# Side-chain chemistry at the interface of a minibinder and a PIN-domain protein

A protein surface that mixes hydrocarbon with charge poses a difficult chemical problem, because a binder must cover the nonpolar groups without leaving polar ones stripped of water and unpartnered. The site examined here, on a putative nucleic acid-binding PIN-domain protein from Methanoregula, was such a surface, a largely helical mixture of aliphatic, aromatic and acidic residues.

Target sequence: MPEFSSCVIDTSVIIKALFSPSRKNAGVTYSRELKTHHSCIALLAALDDHGIEVILPRCGLIEIAAVSIRLSNSHNSKDICNEVENSYTLVPEDRVYETAMTIALDEGCPGFDTYFLALAELKSVPLFTDDAGMFRICQRRSIAAWLIRDLDPESLFTR

Starting binder, 64 residues: MKKLFEKLGEPSKEEIEEMIETSKNNLLVLIAIQKLYNNGESEEYEKLYEKFKKKVERRRKEKQ

Predicted starting complex, target first:
Amino acid sequence: MPEFSSCVIDTSVIIKALFSPSRKNAGVTYSRELKTHHSCIALLAALDDHGIEVILPRCGLIEIAAVSIRLSNSHNSKDICNEVENSYTLVPEDRVYETAMTIALDEGCPGFDTYFLALAELKSVPLFTDDAGMFRICQRRSIAAWLIRDLDPESLFTR
Amino acid sequence: MKKLFEKLGEPSKEEIEEMIETSKNNLLVLIAIQKLYNNGESEEYEKLYEKFKKKVERRRKEKQ
Repeated sequence: MPEFSSCVIDTSVIIKALFSPSRKNAGVTYSRELKTHHSCIALLAALDDHGIEVILPRCGLIEIAAVSIRLSNSHNSKDICNEVENSYTLVPEDRVYETAMTIALDEGCPGFDTYFLALAELKSVPLFTDDAGMFRICQRRSIAAWLIRDLDPESLFTR
Repeated sequence: MKKLFEKLGEPSKEEIEEMIETSKNNLLVLIAIQKLYNNGESEEYEKLYEKFKKKVERRRKEKQ
């Protein structure tokens, strides 16, 4: 049975695990975001419990820094970035740039997304995302992928 | 949905303290501490965040 030992994670998964949705959001939006928040936490915990290597492009740290500043008033943004770097494997952009450019030209997706997609494609590892657009690109390119809204993370490792 | 925290439970202060001392994955420790902040438990958050920072600094010095 195929198992995976490494994966790529969209930075929004990390951000949504760390930050609860705002209670100021409309009720339906809040409920949906809260479910996503819990699913992101469950995924990260399951990957850790099973010793799965989490891989990101290094530019993902910049995205995490910028978003965490906007969400948390910056008191812990640097610590978050440090622990992502200590916990996960960061891949320099020059290793994936040519594939990222090809994906950008083929799919027209946001620029940072191309590095996540390229990394998953080059390493032949699954990608986890909460973005339906990124998930559809994975399907077109035969990249194994999971959309968080459709995932029960505990089931990833049960038979 | 609270499947992680039902599997782990909503972490108590004591569980978070144990995670700070024993866990190898500091990002998950930060996620657990952040739950206190998100829940409005400001005093417990500040105490445990400082404990976490001291652990990280201690381990960094031990590697020098």

Each mutant was made from, and compared with, the best design so far, termed the template. All structures, and all gains, losses and ties, were computed estimates rather than measurements.

## 1. Q34F

Q34F was predicted to bind better and became the template. The glutamine, in the binder's third helix, had hydrogen-bonded to target N76, whereas phenylalanine lay against target L18, F19, N76 and I80. Covering this largely nonpolar patch probably outweighed the loss of that bond and of others from binder N38 and Y45.

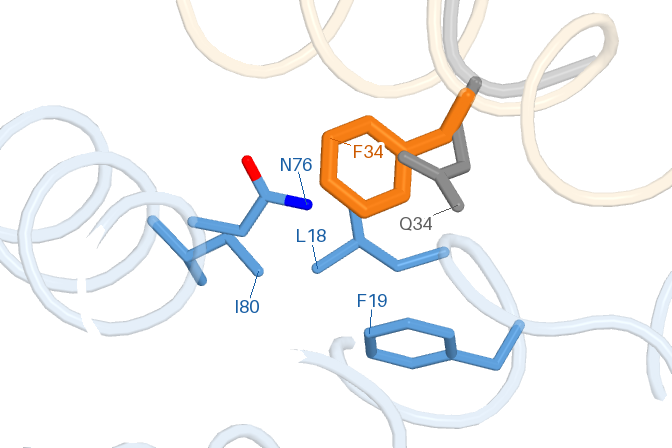
Q34F beside target L18, F19, N76 and I80, with the old side chain gray, the new one orange and target residues blue, as in all close-ups. In every panel, a dashed line is a polar contact in that particular model; the text counts only contacts that most of the models share.

## 2. F34H

With F34H, predicted affinity decreased, and phenylalanine was kept. Histidine still met target L18 and F19 and restored a hydrogen bond to N76, but it no longer reached I80. The patch appeared to favor a larger, nonpolar ring over a polar partner for N76.

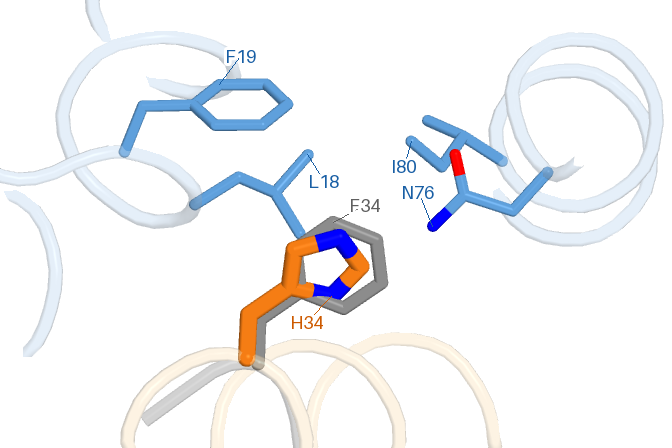
F34H with target L18, F19, N76 and I80.

## 3. K53L+R60M

K53L+R60M came out far behind in the prediction and was discarded. In the binder's fourth helix, K53 had only grazed target D79, and R60 target N86. The mutant could not be placed reliably on the target. Removing positive charge near an acidic surface may have mattered, although such light contacts hardly explained so large a loss.

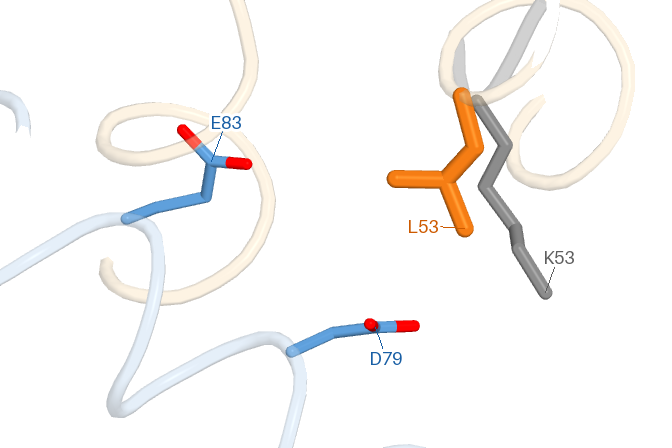
K53L, laid onto the template's pose, with target D79 and E83.

## 4. E18K+N38Q

E18K+N38Q left predicted affinity essentially unchanged, so the template stood. Binder position 18, in the second helix, had no persistent contact with either charge. At binder position 38, glutamine preserved the hydrogen bond to the target L18 backbone but gave up contact with F19 and S20, while binder Y49 gained a bond to target N76.

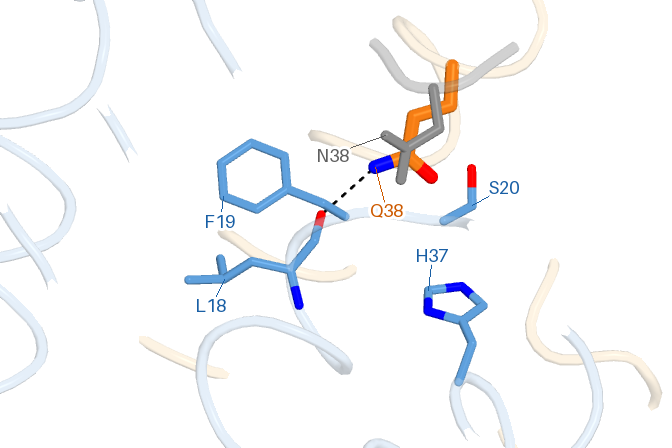
N38Q with target L18, F19, S20 and H37.

## 5. K13I+K35N

K13I+K35N came out ahead in the prediction, and both edits were carried forward. Binder position 13, in the second helix, stayed off the interface. Binder K35, in the third, had hydrogen-bonded to target H37, whereas asparagine found no lasting partner in this model. The contacts therefore did not explain the gain.

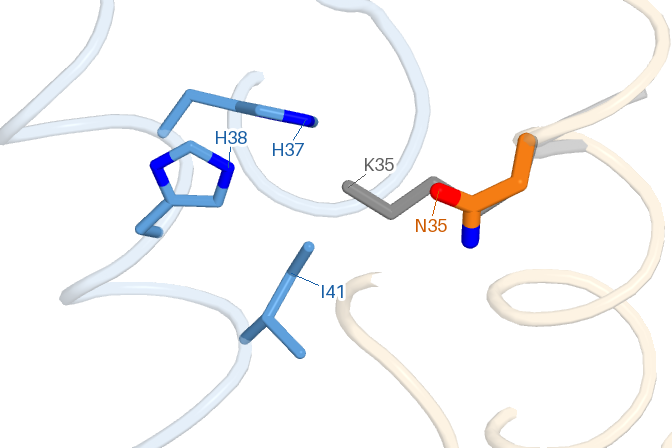
K35N with target H37, H38 and I41.

## 6. L28Y+Y37L

L28Y+Y37L was predicted to bind far worse and was dropped. Binder L28 had rested against target L44, A45 and D48, but the bulkier tyrosine reached only A45. Binder Y37 had contacted target F19 and S72 and hydrogen-bonded to the L71 backbone, all of which leucine lost. Either of these third-helix edits could have been responsible.

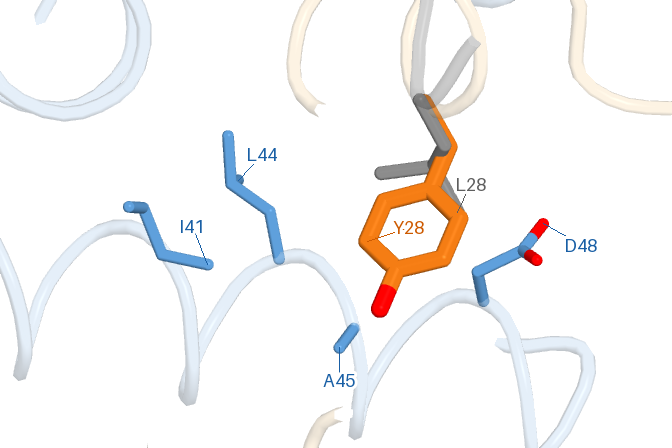
L28Y with target I41, L44, A45 and D48.

## 7. F5Y+L30V

Predicted affinity decreased sharply with F5Y+L30V, which was not retained. In the binder's first helix, tyrosine kept the phenylalanine's contacts with target A42 and E154. In the third, the shorter valine held target E83 but lost I80, and binder Y37 and N38 parted from target F19. Poorer nonpolar coverage was a plausible cause, though the added hydroxyl could also have contributed.

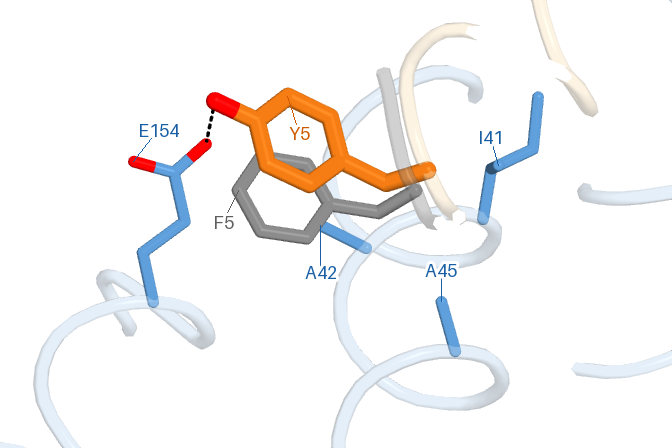
F5Y with target I41, A42, A45 and E154.

## 8. N25Y

N25Y alone came out far behind in the prediction and was rejected. From the loop before the binder's third helix, asparagine had hydrogen-bonded to target D48 and S87. Tyrosine leaned on D48 without forming either bond, and binder Y37 and N38 again left target F19. A compact polar group apparently suited this junction better than a large ring.

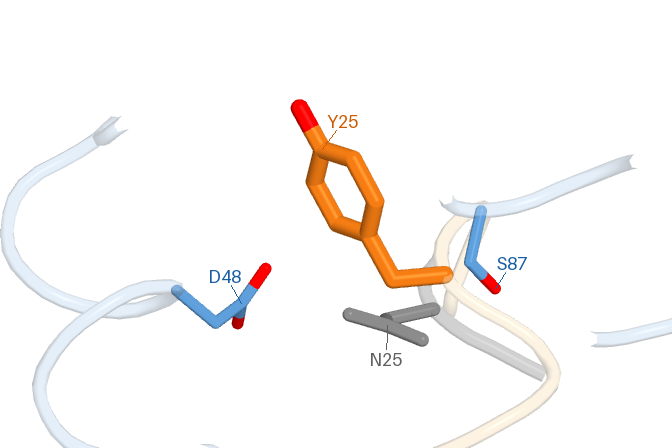
N25Y with target D48 and S87.

## 9. F5L+N38E

F5L+N38E was predicted to bind worse, leaving the template in place. Leucine at binder position 5 exchanged target A42 and E154 for A45. Glutamate at position 38 bonded to target S20 but lost F19 and the backbone bonds to L18 and S20. Unlike an amide, a carboxylate cannot donate to a backbone carbonyl, which may account for part of the decrease.

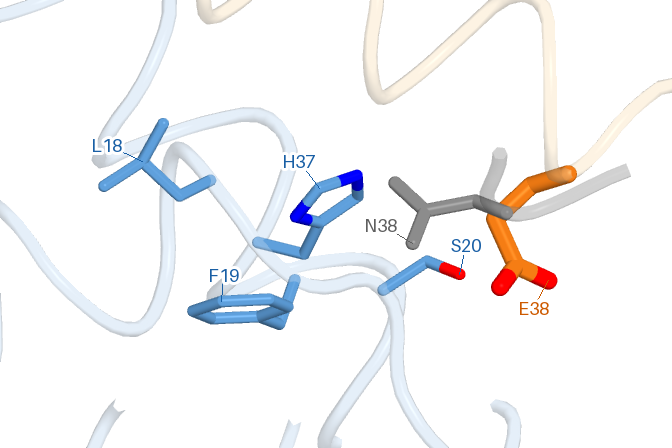
N38E with target L18, F19, S20 and H37.

## 10. L28N+N38Q

Predicted affinity increased with L28N+N38Q, and this mutant became the template. Binder N28 only brushed target L44, A45 and D48, while Q38 kept the backbone bonds to target L18 and S20 and the contact with F19. Binder L4 gained target A42 and A46 and a backbone hydrogen bond to E154, although binder N25 lost target S87 and I31 lost target I41.

Closer seating of the first helix may have produced the gain. N38Q had been part of a neutral pair in mutant 4, but on another template, so L28N could not be given sole credit.

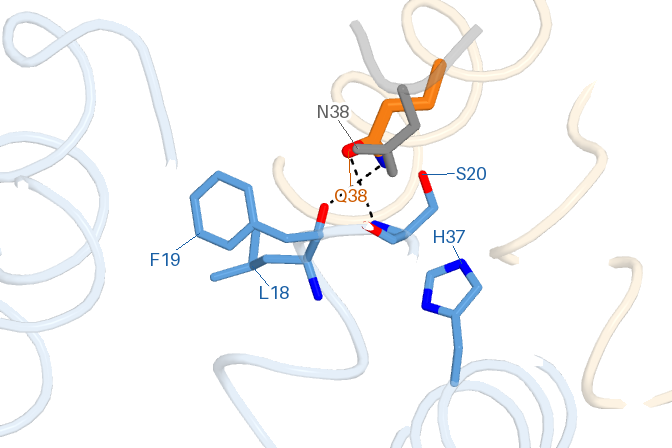
N38Q with target L18, F19, S20 and H37.

## 11. Y49L

Y49L came out behind in the prediction, and tyrosine was retained. From the binder's fourth helix, its hydroxyl had bonded to target N76 and D79. Leucine, shorter and nonpolar, scarcely reached N76. Binder Y45 picked up a bond to that target residue, but this seemed insufficient compensation.

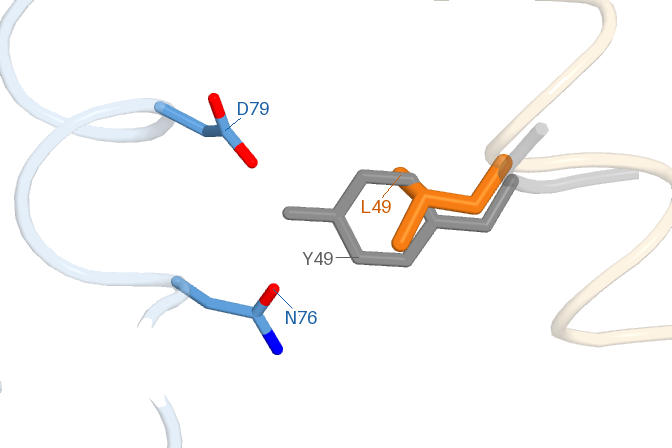
Y49L with target N76 and D79.

## 12. K7E+L8Q

K7E+L8Q was predicted to bind much worse and was set aside. Binder K7 had formed a salt bridge with target D49, and L8 had covered target A45. Neither replacement held a contact, and binder L4 also lost target A42, A45 and A46. Charge repulsion and reduced hydrophobicity could each have loosened the first helix.

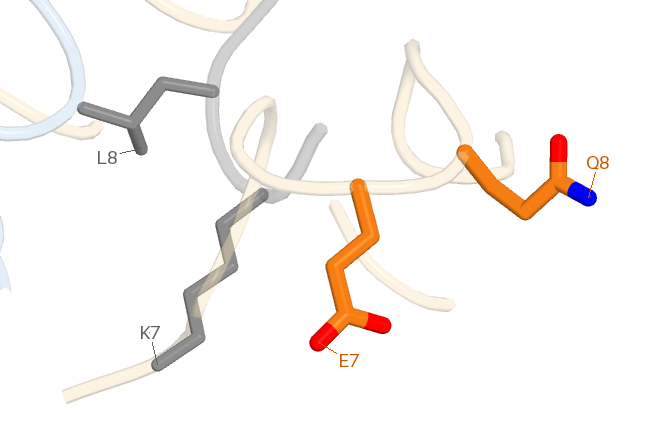
K7E+L8Q, with the template laid onto the mutant's pose and no target residue near enough to be drawn.

## 13. N26R+F52Y

A large decrease in predicted affinity followed N26R+F52Y, so neither edit was kept. Binder N26, in the third helix, had hydrogen-bonded to target E83. Arginine formed a salt bridge there and added bonds to target N86 and S87, while Y52 added a hydrogen bond to the phenylalanine's contact with E83. However, binder L4 lost target A42, A46 and its backbone bond to E154, suggesting that local gains came at a distant cost.

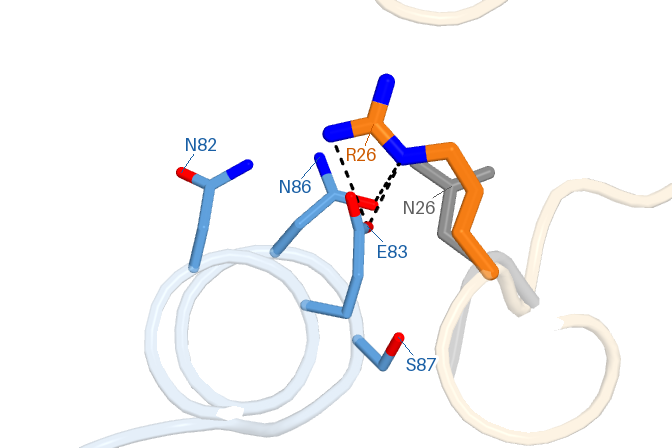
N26R with target N82, E83, N86 and S87.

## 14. N26P+N28V

N26P+N28V also came out far behind in the prediction and was discarded. Proline at binder position 26 still touched target E83 but could not donate a hydrogen bond. Valine at position 28 settled against target D48, offering the acid no polar partner. Binder L4 again lost target A42, A46 and its bond to E154, and the edits' separate effects remained unresolved.

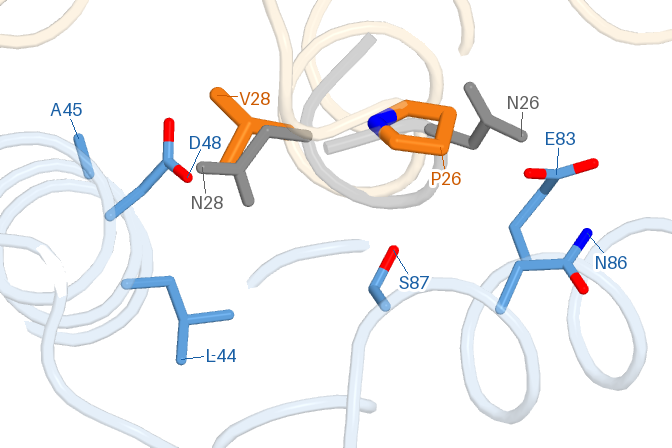
N26P+N28V with target L44, A45, D48, E83, N86 and S87.

## 15. L4E+I31L

L4E+I31L was predicted to bind far worse and was not adopted. Binder L4 had nestled among target A42, A45, A46 and E154, and I31 had covered target A17 and L18. No dependable binding arrangement emerged for the mutant. Placing a carboxylate among alanines and beside another acid seemed the likelier cause, but the altered branching at position 31 could not be excluded.

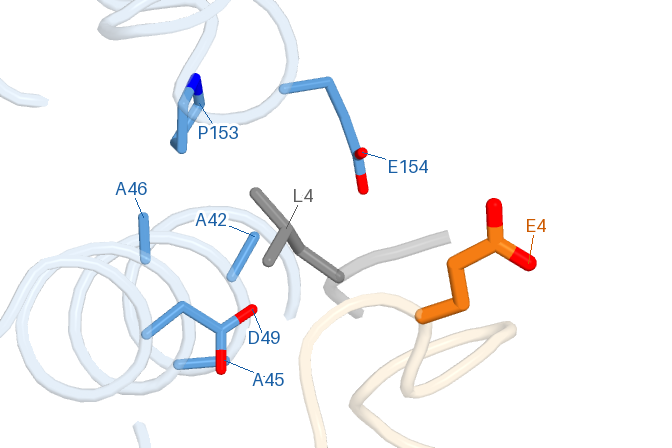
L4E, laid onto the template's pose, with target A42, A45, A46, D49, P153 and E154.

## 16. G9M+F34H

Predicted affinity decreased steeply with G9M+F34H, and the template was unchanged. Binder G9 had made only slight contact with target I41, whereas methionine met both H38 and I41. Binder L4 shifted from target A42 and A46 toward D48 and D49, perhaps displaced by the added bulk. Histidine at binder position 34 again lost target I80, as in mutant 2, and probably shared responsibility.

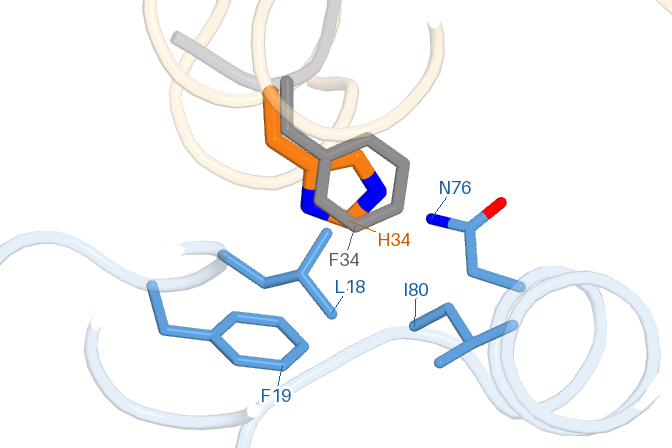
F34H with target L18, F19, N76 and I80.

## 17. N26R

N26R by itself came out far behind in the prediction and was rejected. Arginine again replaced the hydrogen bond to target E83 with a salt bridge and bonded to N86, while binder L4 lost target A42 and E154. This edit thus sufficed for a large decrease without F52Y, possibly because the long side chain altered how the whole binder sat.

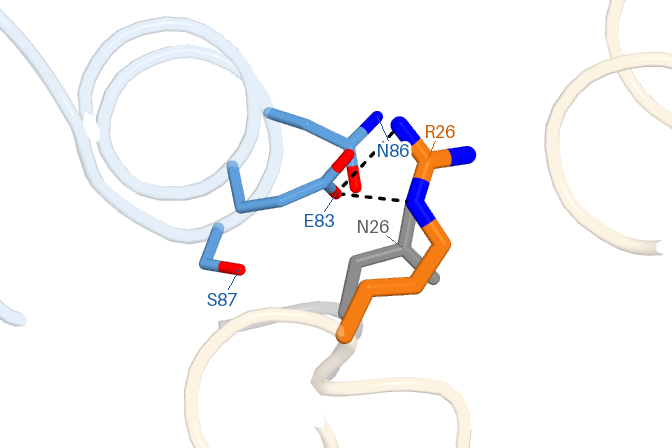
N26R with target E83, N86 and S87.

## The final design and the requirements of the site

The best design overall was mutant 10, which carried K13I+L28N+Q34F+K35N+N38Q and was predicted to bind far better than the starting binder.

Final sequence: MKKLFEKLGEPSIEEIEEMIETSKNNLNVLIAIFNLYQNGESEEYEKLYEKFKKKVERRRKEKQ

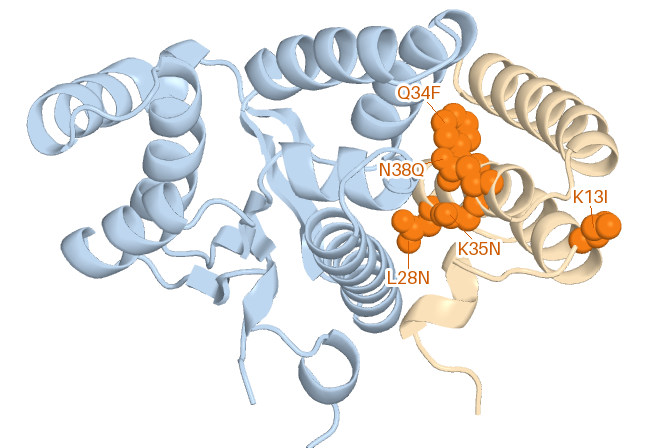
The final complex, with the target pale blue, the binder pale orange and side chains that differ from the start shown as orange spheres.

The predictions favored a nonpolar center on the binder's third helix. Phenylalanine at position 34, covering target L18, F19 and I80, outperformed both glutamine and histidine. Binder L27, L30 and I31 extended this surface over target V84, Y88, I80, A17 and L18. On the first helix, hydrophobic L4, F5 and L8 lay along the target helix bearing I41, A42, A45 and A46, although the evidence for them came from paired edits.

Around these surfaces, the predictions favored polar groups of suitable reach: asparagine at binder positions 25 and 26 for target D48 and E83, an amide at 38 for the target L18 and S20 backbone, and tyrosine at 49 for target N76 and D79. In the final model, binder N35 also bonded to target H37 and the A17 backbone, and K7 and K53 formed salt bridges with target D49 and D79.

The clearest changes to avoid in the binder were tyrosine at 25, arginine at 26, histidine at 34 and leucine at 49. Paired edits also argued against acids at 4, 7 and 38, and against removing the positive charges at 53 and 60 together. Extra local bonds did not ensure higher predicted affinity, and the predictions favored designs that kept the first and third helices seated at the same time.